A tryptophan lies on a strand of the target, a phage protein, with a proline, a cysteine and an isoleucine close by and a charged loop completing the site. The binder is an antibody Fv, and its VH and VL chains are each numbered sequentially rather than by an antibody scheme. Every structure and outcome here is computed, and nothing rests on measurement.

Target sequence: MADFCKDCSIEMFGRDTGDLKGLITEDDFKAGYAMPVICEGCGCIWVDHEGQRVKPSEDKESWERC

Starting design: VH: QVQLKESGPGLVAPSQSLSITCTVSGFSVSFTAVHWVRQPPGKGLEWLGIIEFDDEKDYDSALMSRLSISKDNSKSQVFLKMNSLQSTDTAMYYCASEETSKLGGLYYWGQGTLVTVSA VL: DVLMTQTPLSLPVSLGDQASISCRSSQILQSSSGTSYLEWYLQKPGQSPKLLIYKVSNRDSGVPDRFSGSGSGTDFTLKISGVEAEDLGVYYCFQSYRDSSTFGGGTQLEIK

Here is the predicted structure of the unmutated complex.
């Protein structure tokens, strides 16, 4: 029942398991939303529409890949 | 449902320290920034400082030598400490949070807690 | 720090009139990508402030269409078309571009 972001899945299992994929839509992400989740590998993070870990940019203008 | 609630001492003597706790429910403070804002009676809003999701902090430059903001993610609490109080620090003190899924904006506000600095 | 200057300090209007509130910053608020981090808040008597407008012109959810924000650089305006009694209160602009954030001094909207 462990959920892993895309980066942790690839690192730990050698493939994207998709655990946190699709919690928001691509349109949601383009509109400036990211989904807060608990990744069993990284802890408290946000993910984009593909389960990829993101964080706020320093100027809070966008979500950027970690 | 998101709620913020400030809890403070009410009355404080001059030269003493102020400690206020903001208790956040409805989401984790691990995912958002929390701001402190005060309002002296009959006056405007004054921004005091921010603690970011990753514990980065920033303060009003005139007050930074007297301010400290911290948080406890496991308790969903954010703390404001202000030293060397004077009567001009009498104000309604608010905590306000940004939205967890969006960037920027003070979307949620507590009701505020009045702190009176008087001998 | 960035100084935010609001005018007027007090704005008496009749119901149905348009109200216009100005906010000027001592520094350009526009980021390198073109976004300006300027917000407007309304504080009704006895209440906590509430967000109306973010990033200059975007209305928060549930904010009526009669509220509109505009501006760029250092000059920003909030307009209220067809002022209603529920719009009474103090309006604040707020910049959150960098370092420390700053509220304007406030504009009291008075009906009548």
């Amino acid at each position: 029942m462990a959920d892993f972001c895309k980066d942790c899945s690839i690192e730990m299992f050698g493939r994207d398991t998709g655990d946190l994929k699709g919690l928001i839509t691509e349109d949601d992400f383009k509109a400036g939303y990211a989904m807060p989740v608990i990744c069993e590998g990284c802890g408290c993070i946000w993910v984009d529409h593909e389960g990829q870990r993101v964080k706020p940019s320093e100027d809070k203008e966008s979500w950027e890949r970690c | 449902q998101v709620q913020l609630k400030e809890s403070g001492p009410g009355l404080v003597a001059p030269s003493q320290s102020l400690s206020i706790t903001c208790t956040v429910s409805g989401f984790s403070v691990s995912f958002t920034a929390v701001h402190w804002v005060r309002q002296p009676p009959g006056k405007g809003l004054e921004w005091l400082g921010i603690i970011e999701f990753d514990d980065e902090k920033d303060y009003d430059s005139a007050l930074m030598s007297r301010l400290s903001i911290s948080k406890d993610n496991s308790k969903s609490q954010v703390f404001l400490k202000m030293n060397s109080l004077q009567s001009t620090d009498t104000a309604m003190y608010y905590c306000a949070s940004e939205e967890t899924s969006k960037l920027g904006g003070l979307y949620y506000w507590g009701q505020g807690t009045l702190v009176t600095v008087s001998a | 720090d960035v100084l935010m200057t609001q005018t007027p300090l007090s704005l008496p209007v009749s119901l149905g009139d348009q109200a216009s509130i100005s906010c000027r910053s001592s520094q350009i608020l526009q980021s390198s990508s073109g976004t300006s981090y300027l917000e407007w808040y309304l504080q009704k008597p006895g209440q906590s402030p509430k967000l109306l407008i973010y990033k200059v012109s975007n209305r928060d959810s549930g904010v009526p269409d009669r509220f509109s924000g505009s501006g760029s650089g250092t000059d920003f305006t909030l307009k209220i078309s067809g002022v209603e009694a529920e719009d009474l209160g103090v309006y604040y602009c707020f910049q959150s571009y960098r370092d420390s954030s700053t509220f304007g001094g406030g504009t009291q909207l008075e009906i009548k």

At the outset, VH Phe31 rests against the target's Pro36, Cys44, Ile45 and Trp46, and VH Phe53 against its Trp46 and Pro56. CDR-H3 reaches from target Tyr33 to Trp63. VH Glu52 and Glu98 form salt bridges with target Lys60, while CDR-L1 meets target Glu61. Each step is made on the reference, the best design so far, and judged against it.

Q: What happens when VH phenylalanine 53 goes to isoleucine and VH leucine 103 to asparagine?

A: Computed binding goes down, and the starting design remains the reference. VH Phe53 lies against target Trp46 and Pro56, and VH Leu103 against target Pro56, Lys60, Ser62 and Trp63. The variant cannot be placed reliably, so its contacts are unknown. Both replacements remove nonpolar surface, a plausible cause, but this step cannot separate them.

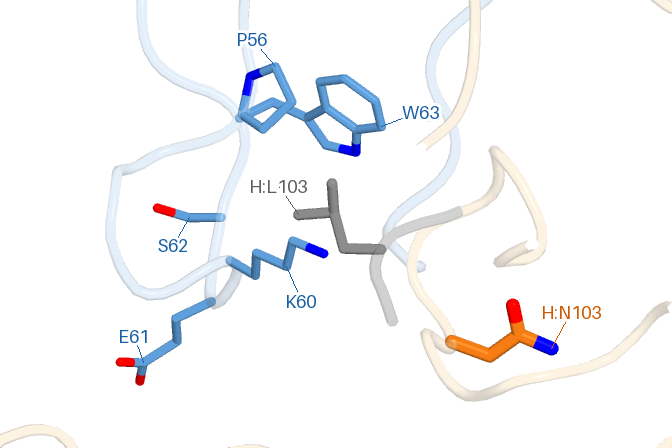
VH leucine 103 to asparagine, overlaid on the reference pose, with the old side chain gray, the new one orange, and target Pro56, Lys60, Ser62 and Trp63 blue. In every panel, a dashed line is a polar contact in that particular model; a bond that most other predictions lack is treated as absent in the text.

Q: How about VH phenylalanine 31 to leucine together with VH serine 101 to tyrosine?

A: The result is a large predicted gain, and both replacements enter the reference. VH Leu31 touches the same four target residues as the phenylalanine, using a smaller side chain. VH Tyr101 keeps the backbone-to-backbone hydrogen bond with target Ala34, gives up the serine's additional bond to that residue, and lays its ring against target Tyr33 and Pro36. VH Glu52 also gains close contact with target Lys60. The added ring contact probably helps, though the pair shares the credit here.

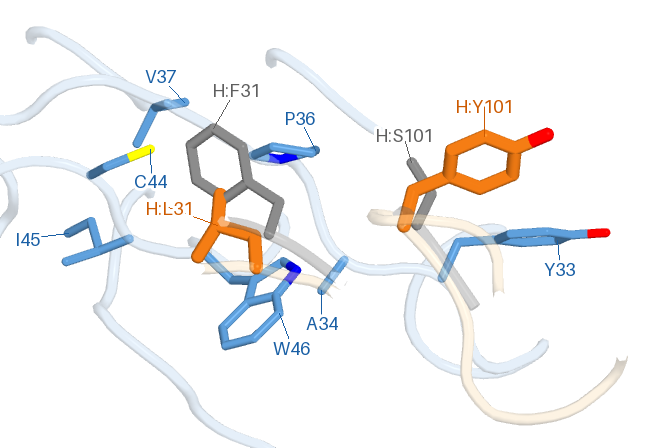
VH phenylalanine 31 to leucine and serine 101 to tyrosine, with target Tyr33, Ala34, Pro36, Cys44, Ile45 and Trp46.

Q: What follows from VH leucine 31 to tyrosine with VL serine 31 to histidine?

A: The modelled interface deteriorates sharply, and neither is kept. VH Tyr31 retains the leucine's partners and adds a hydrogen bond to the backbone of target Val37, while VH Ser30 settles against target Cys44. VL His31 trades the serine's bond to target Glu61 for a bond and contact with target Asp59. Elsewhere, VL Tyr37 loses a hydrogen bond to Glu61, and VH Glu52 its packing against target Lys60. The bulkier residues may disturb the fit to the charged loop, despite the new contacts.

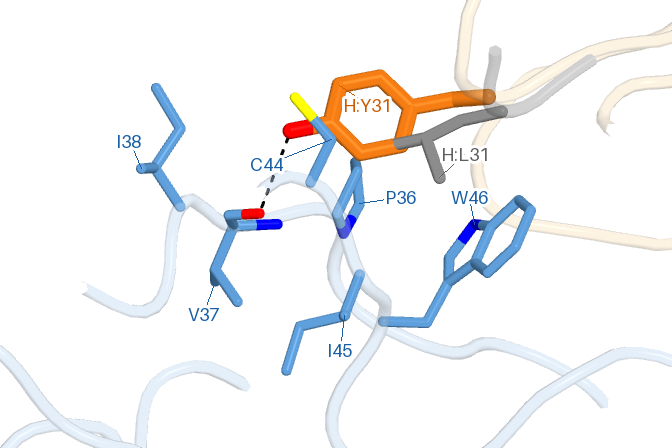
VH leucine 31 to tyrosine beside target Pro36, Val37, Cys44, Ile45 and Trp46.

Q: What does VH tyrosine 101 to serine do on its own?

A: This reversion is expected to reduce affinity, so the tyrosine stays. Serine preserves the backbone bond to target Ala34 but lacks the contact with target Tyr33 and Pro36. With only one position changed, the step suggests that covering those two rings is worthwhile in itself.

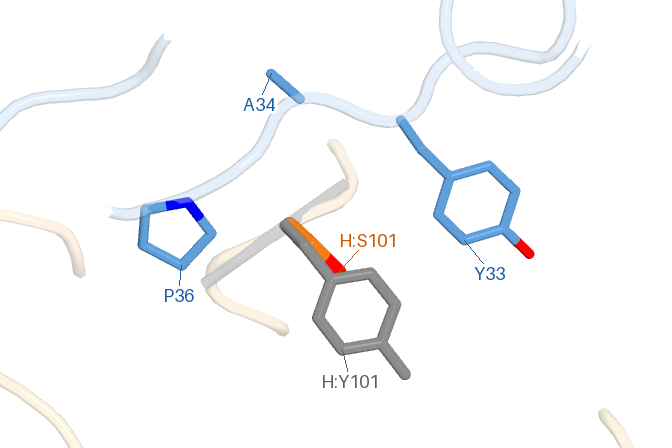
VH tyrosine 101 to serine near target Tyr33, Ala34 and Pro36.

Q: And VH tyrosine 101 to glycine?

A: It gives a predicted loss and is dropped. The backbone bond to target Ala34 survives, since it needs no side chain, but the ring contacts vanish. VH Lys102 also comes away from target Tyr33, and VH Leu103 from target Lys60, perhaps because glycine loosens CDR-H3.

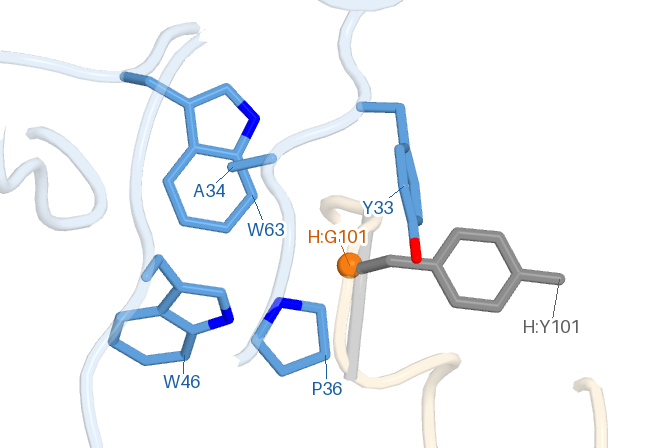
VH tyrosine 101 to glycine, with target Tyr33, Ala34, Pro36, Trp46 and Trp63.

Q: How does VH phenylalanine 53 to isoleucine fare alone?

A: The variant is expected to be a much weaker binder, and the reference stands. The CDR-H2 phenylalanine spans target Trp46 and Pro56, whereas the isoleucine variant has no dependable placement. Isoleucine is also hydrophobic, so the ring's flat face or reach probably matters. The contacts do not explain why this replacement costs more alone than it does in the first step's pair.

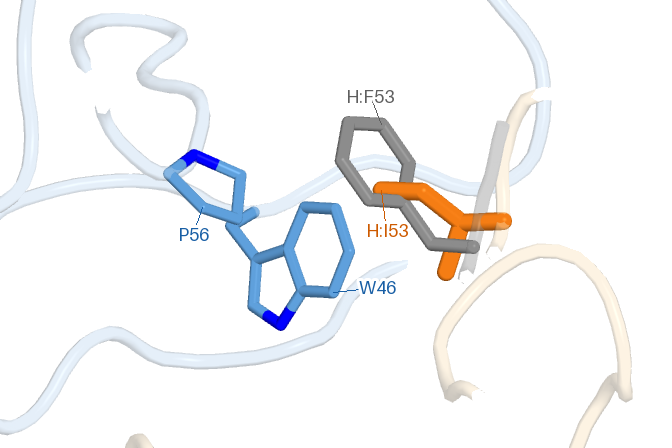
VH phenylalanine 53 to isoleucine next to target Trp46 and Pro56.

Q: What is the effect of VH leucine 31 to methionine?

A: Computed binding is essentially unchanged, and leucine is retained. Methionine reaches the same target residues, Pro36, Cys44, Ile45 and Trp46, so this patch seems to accept either aliphatic side chain. The hydrogen bond from VL Tyr37 to target Glu61 disappears at no evident cost.

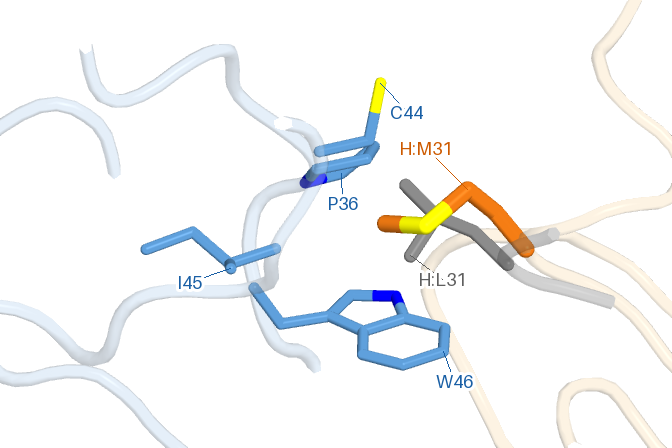
VH leucine 31 to methionine among target Pro36, Cys44, Ile45 and Trp46.

Q: What comes of VH serine 30 to arginine plus VH lysine 102 to glutamate?

A: Computed binding goes down steeply, and both are discarded. In the reference, VH Ser30 only grazes target Cys44 and Trp46, while VH Lys102 leans on target Tyr33. No trustworthy arrangement emerges for the variant. Arginine may crowd the edge of the site, or glutamate may suit an aromatic face less well than lysine does, but neither effect is isolated.

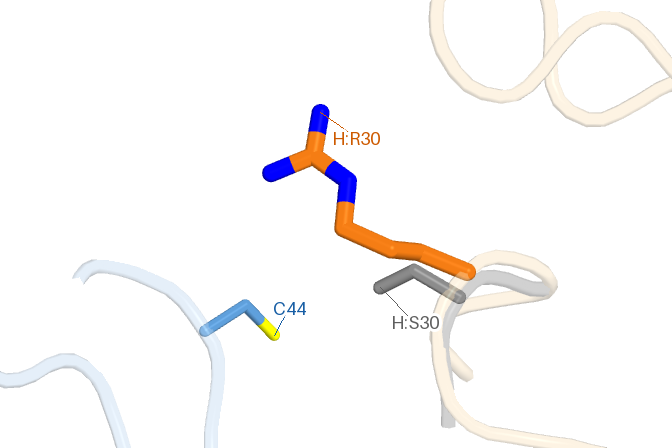
VH serine 30 to arginine, overlaid on the reference pose, near target Cys44.

Q: What about VL tyrosine 37 to isoleucine?

A: Predicted affinity holds about level, and the reference is unchanged. The tyrosine both touches and hydrogen-bonds to target Glu61, while isoleucine makes no lasting contact with the target. The tyrosine's net contribution therefore looks small, possibly because VL Ser31 and Ser33 already offer that glutamate partners.

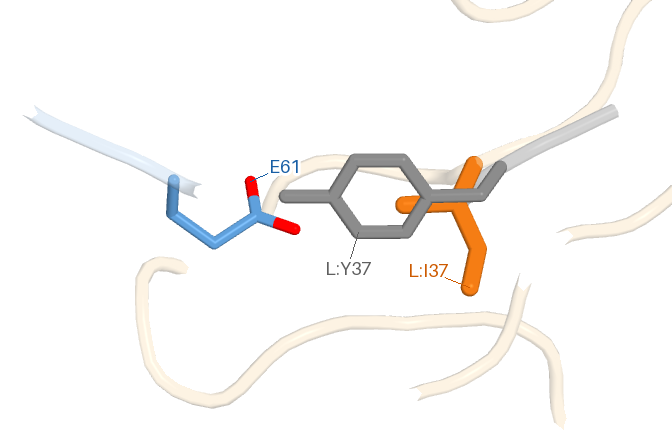
VL tyrosine 37 to isoleucine beside target Glu61.

Q: How does the design respond to VH glutamate 98 to glycine and VL serine 31 to glutamine?

A: It suffers a large predicted loss, so neither carries forward. VH Glu98 forms a salt bridge with target Lys60 and VL Ser31 a hydrogen bond with target Glu61, but how the variant sits is uncertain. Glycine cannot make the bridge, and glutamine may be too long to stand in for serine. Either could loosen the hold on the charged loop.

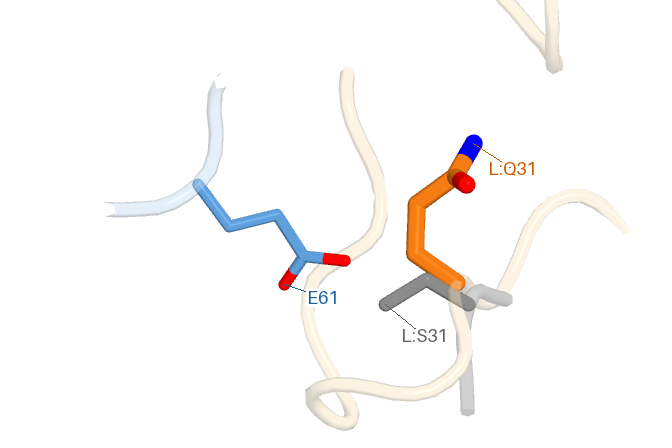
VL serine 31 to glutamine, superimposed on the reference pose, with target Glu61.

Q: What if VH tyrosine 101 goes to phenylalanine and VH leucine 103 to proline?

A: The pair is expected to reduce affinity greatly and is set aside. VH Phe101 keeps the tyrosine's contacts with target Tyr33, Ala34 and Pro36. VH Pro103 still meets target Pro56, Lys60 and Trp63, but not Ser62. VH Glu52 loses its packing against Lys60, while VL Thr35 gains contact with target Glu61 and VL Tyr37 bonds to the backbone of target Asp59. Proline's shorter reach and constrained backbone make it the likelier cause, though the missing hydroxyl at VH 101 cannot be excluded.

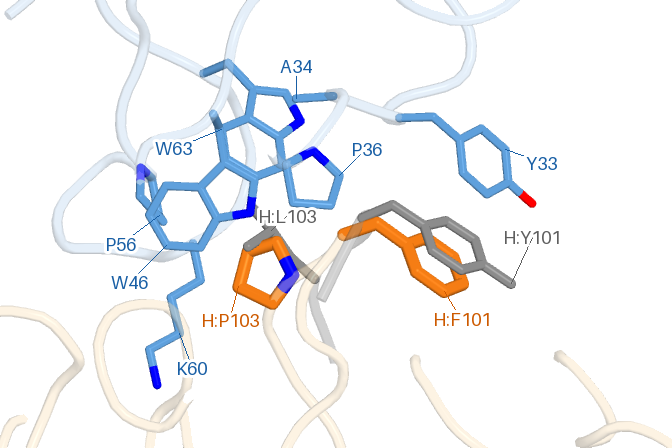
VH tyrosine 101 to phenylalanine and leucine 103 to proline, with target Tyr33, Pro36, Pro56, Lys60 and Trp63.

Q: Where does VH phenylalanine 53 to glycine with VH leucine 103 to asparagine lead?

A: The modelled interface deteriorates badly, leaving the reference in place. The original residues together cover target Trp46, Pro56, Lys60, Ser62 and Trp63, and the variant finds no convincing position. Glycine removes the ring entirely and asparagine puts a polar amide where leucine sits, probably leaving too little nonpolar surface around Pro56.

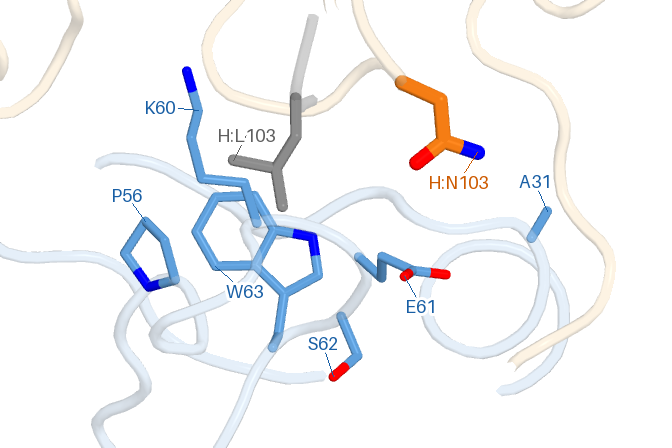
VH leucine 103 to asparagine, laid over the reference pose, with target Pro56, Lys60, Ser62 and Trp63.

Q: What results from VH leucine 103 to serine and VL serine 31 to alanine?

A: This design is expected to be a far weaker binder and is not adopted. Its binding geometry is unresolved. Serine is likely too small and polar to fill the leucine's place among target Pro56, Lys60, Ser62 and Trp63, and alanine lacks the hydroxyl that bonds to target Glu61. Their separate shares are unknown.

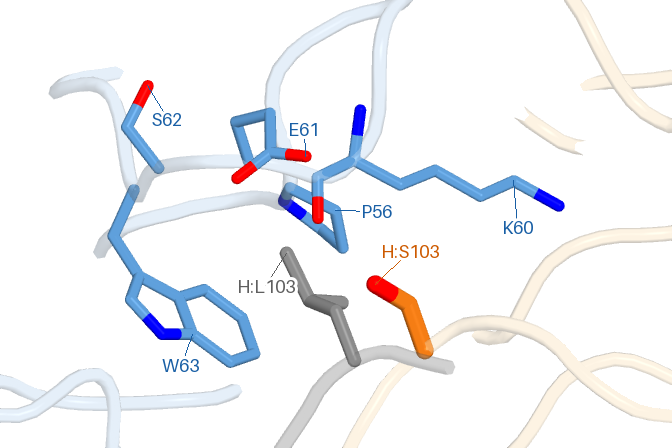
VH leucine 103 to serine near target Pro56, Lys60, Glu61, Ser62 and Trp63.

Q: How do VH serine 28 to leucine and VH threonine 100 to aspartate perform?

A: Together they bring a predicted loss, and the reference stays. VH Leu28 turns a glancing touch on target Cys44 into firm contact. VH Asp100 keeps the backbone hydrogen bond to target Trp46 and adds contact with target Pro36. These additions do not explain the loss, though placing a charge against a nonpolar proline could carry a desolvation cost.

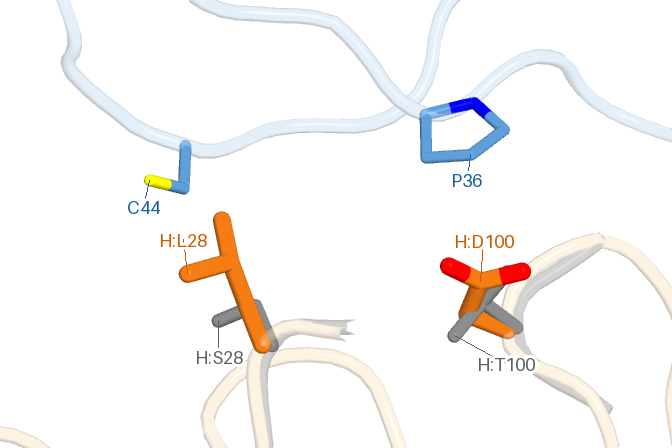
VH serine 28 to leucine and threonine 100 to aspartate, with target Pro36 and Cys44.

Q: What does VL tyrosine 37 to histidine do?

A: It is expected to enhance affinity, and it joins the reference. Like tyrosine, histidine lies against target Glu61 and hydrogen-bonds to it, so the contacts alone do not account for the gain. The smaller polar ring may meet the carboxylate at a better distance or angle. That would fit with isoleucine, which makes no such bond, merely matching tyrosine.

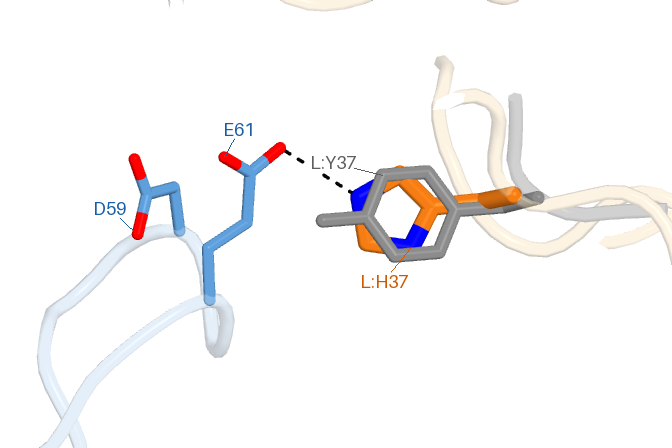
VL tyrosine 37 to histidine beside target Asp59 and Glu61.

Q: What happens with VH serine 30 to glutamate?

A: Computed binding stays about the same, and serine is kept. Both side chains only brush target Cys44, so the new charge probably remains in solvent at the rim of the site.

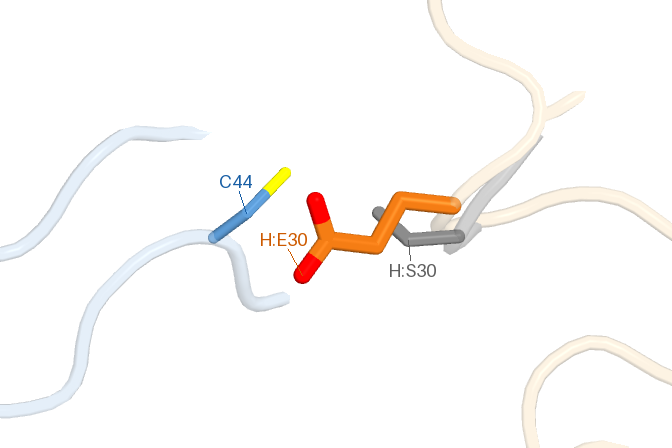
VH serine 30 to glutamate near target Cys44.

Q: Which design comes out best?

A: It is the one carrying VH phenylalanine 31 to leucine, VH serine 101 to tyrosine and VL tyrosine 37 to histidine. It shows a large predicted gain over the start, and its interface is modelled with moderate confidence.

Final design: VH: QVQLKESGPGLVAPSQSLSITCTVSGFSVSLTAVHWVRQPPGKGLEWLGIIEFDDEKDYDSALMSRLSISKDNSKSQVFLKMNSLQSTDTAMYYCASEETYKLGGLYYWGQGTLVTVSA VL: DVLMTQTPLSLPVSLGDQASISCRSSQILQSSSGTSHLEWYLQKPGQSPKLLIYKVSNRDSGVPDRFSGSGSGTDFTLKISGVEAEDLGVYYCFQSYRDSSTFGGGTQLEIK

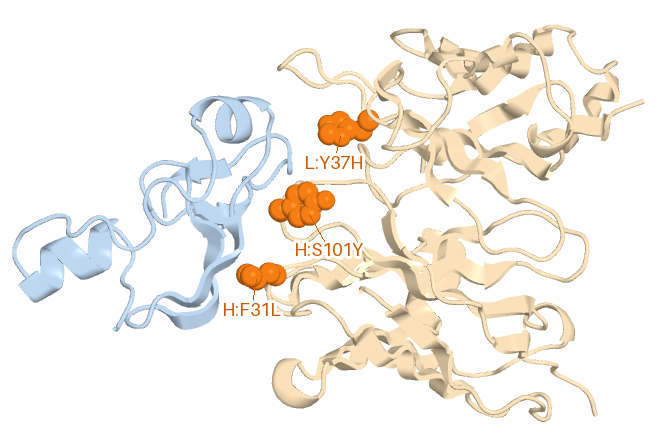
The whole final complex, with the target pale blue, the binder pale orange and the side chains that differ from the start as orange spheres.

Q: What does this target want from a binder?

A: The predictions favor well-fitted nonpolar cover around target Trp46. That means leucine or methionine at VH 31, phenylalanine at VH 53, and tyrosine at VH 101 over target Tyr33 and Pro36, with CDR-H3 backbone bonds to target Ala34 and Trp46. They also favor keeping VH Lys102 and Leu103, although these are only ever replaced alongside another residue.

At the charged loop, the favored design holds target Lys60 with VH Glu52 and Glu98, and target Glu61 with the hydrogen-bond donors VL Ser31, Ser33 and His37. VH 30 appears peripheral and tolerates glutamate.

The clearest things to avoid are losing the ring at VH 53 and shrinking VH 101 to serine or glycine. Paired replacements argue, less directly, against a polar residue or proline at VH 103, tyrosine at VH 31, acidic residues at VH 100 or 102, and giving up VH Glu98 or VL Ser31. Extra contacts alone do not ensure a predicted gain.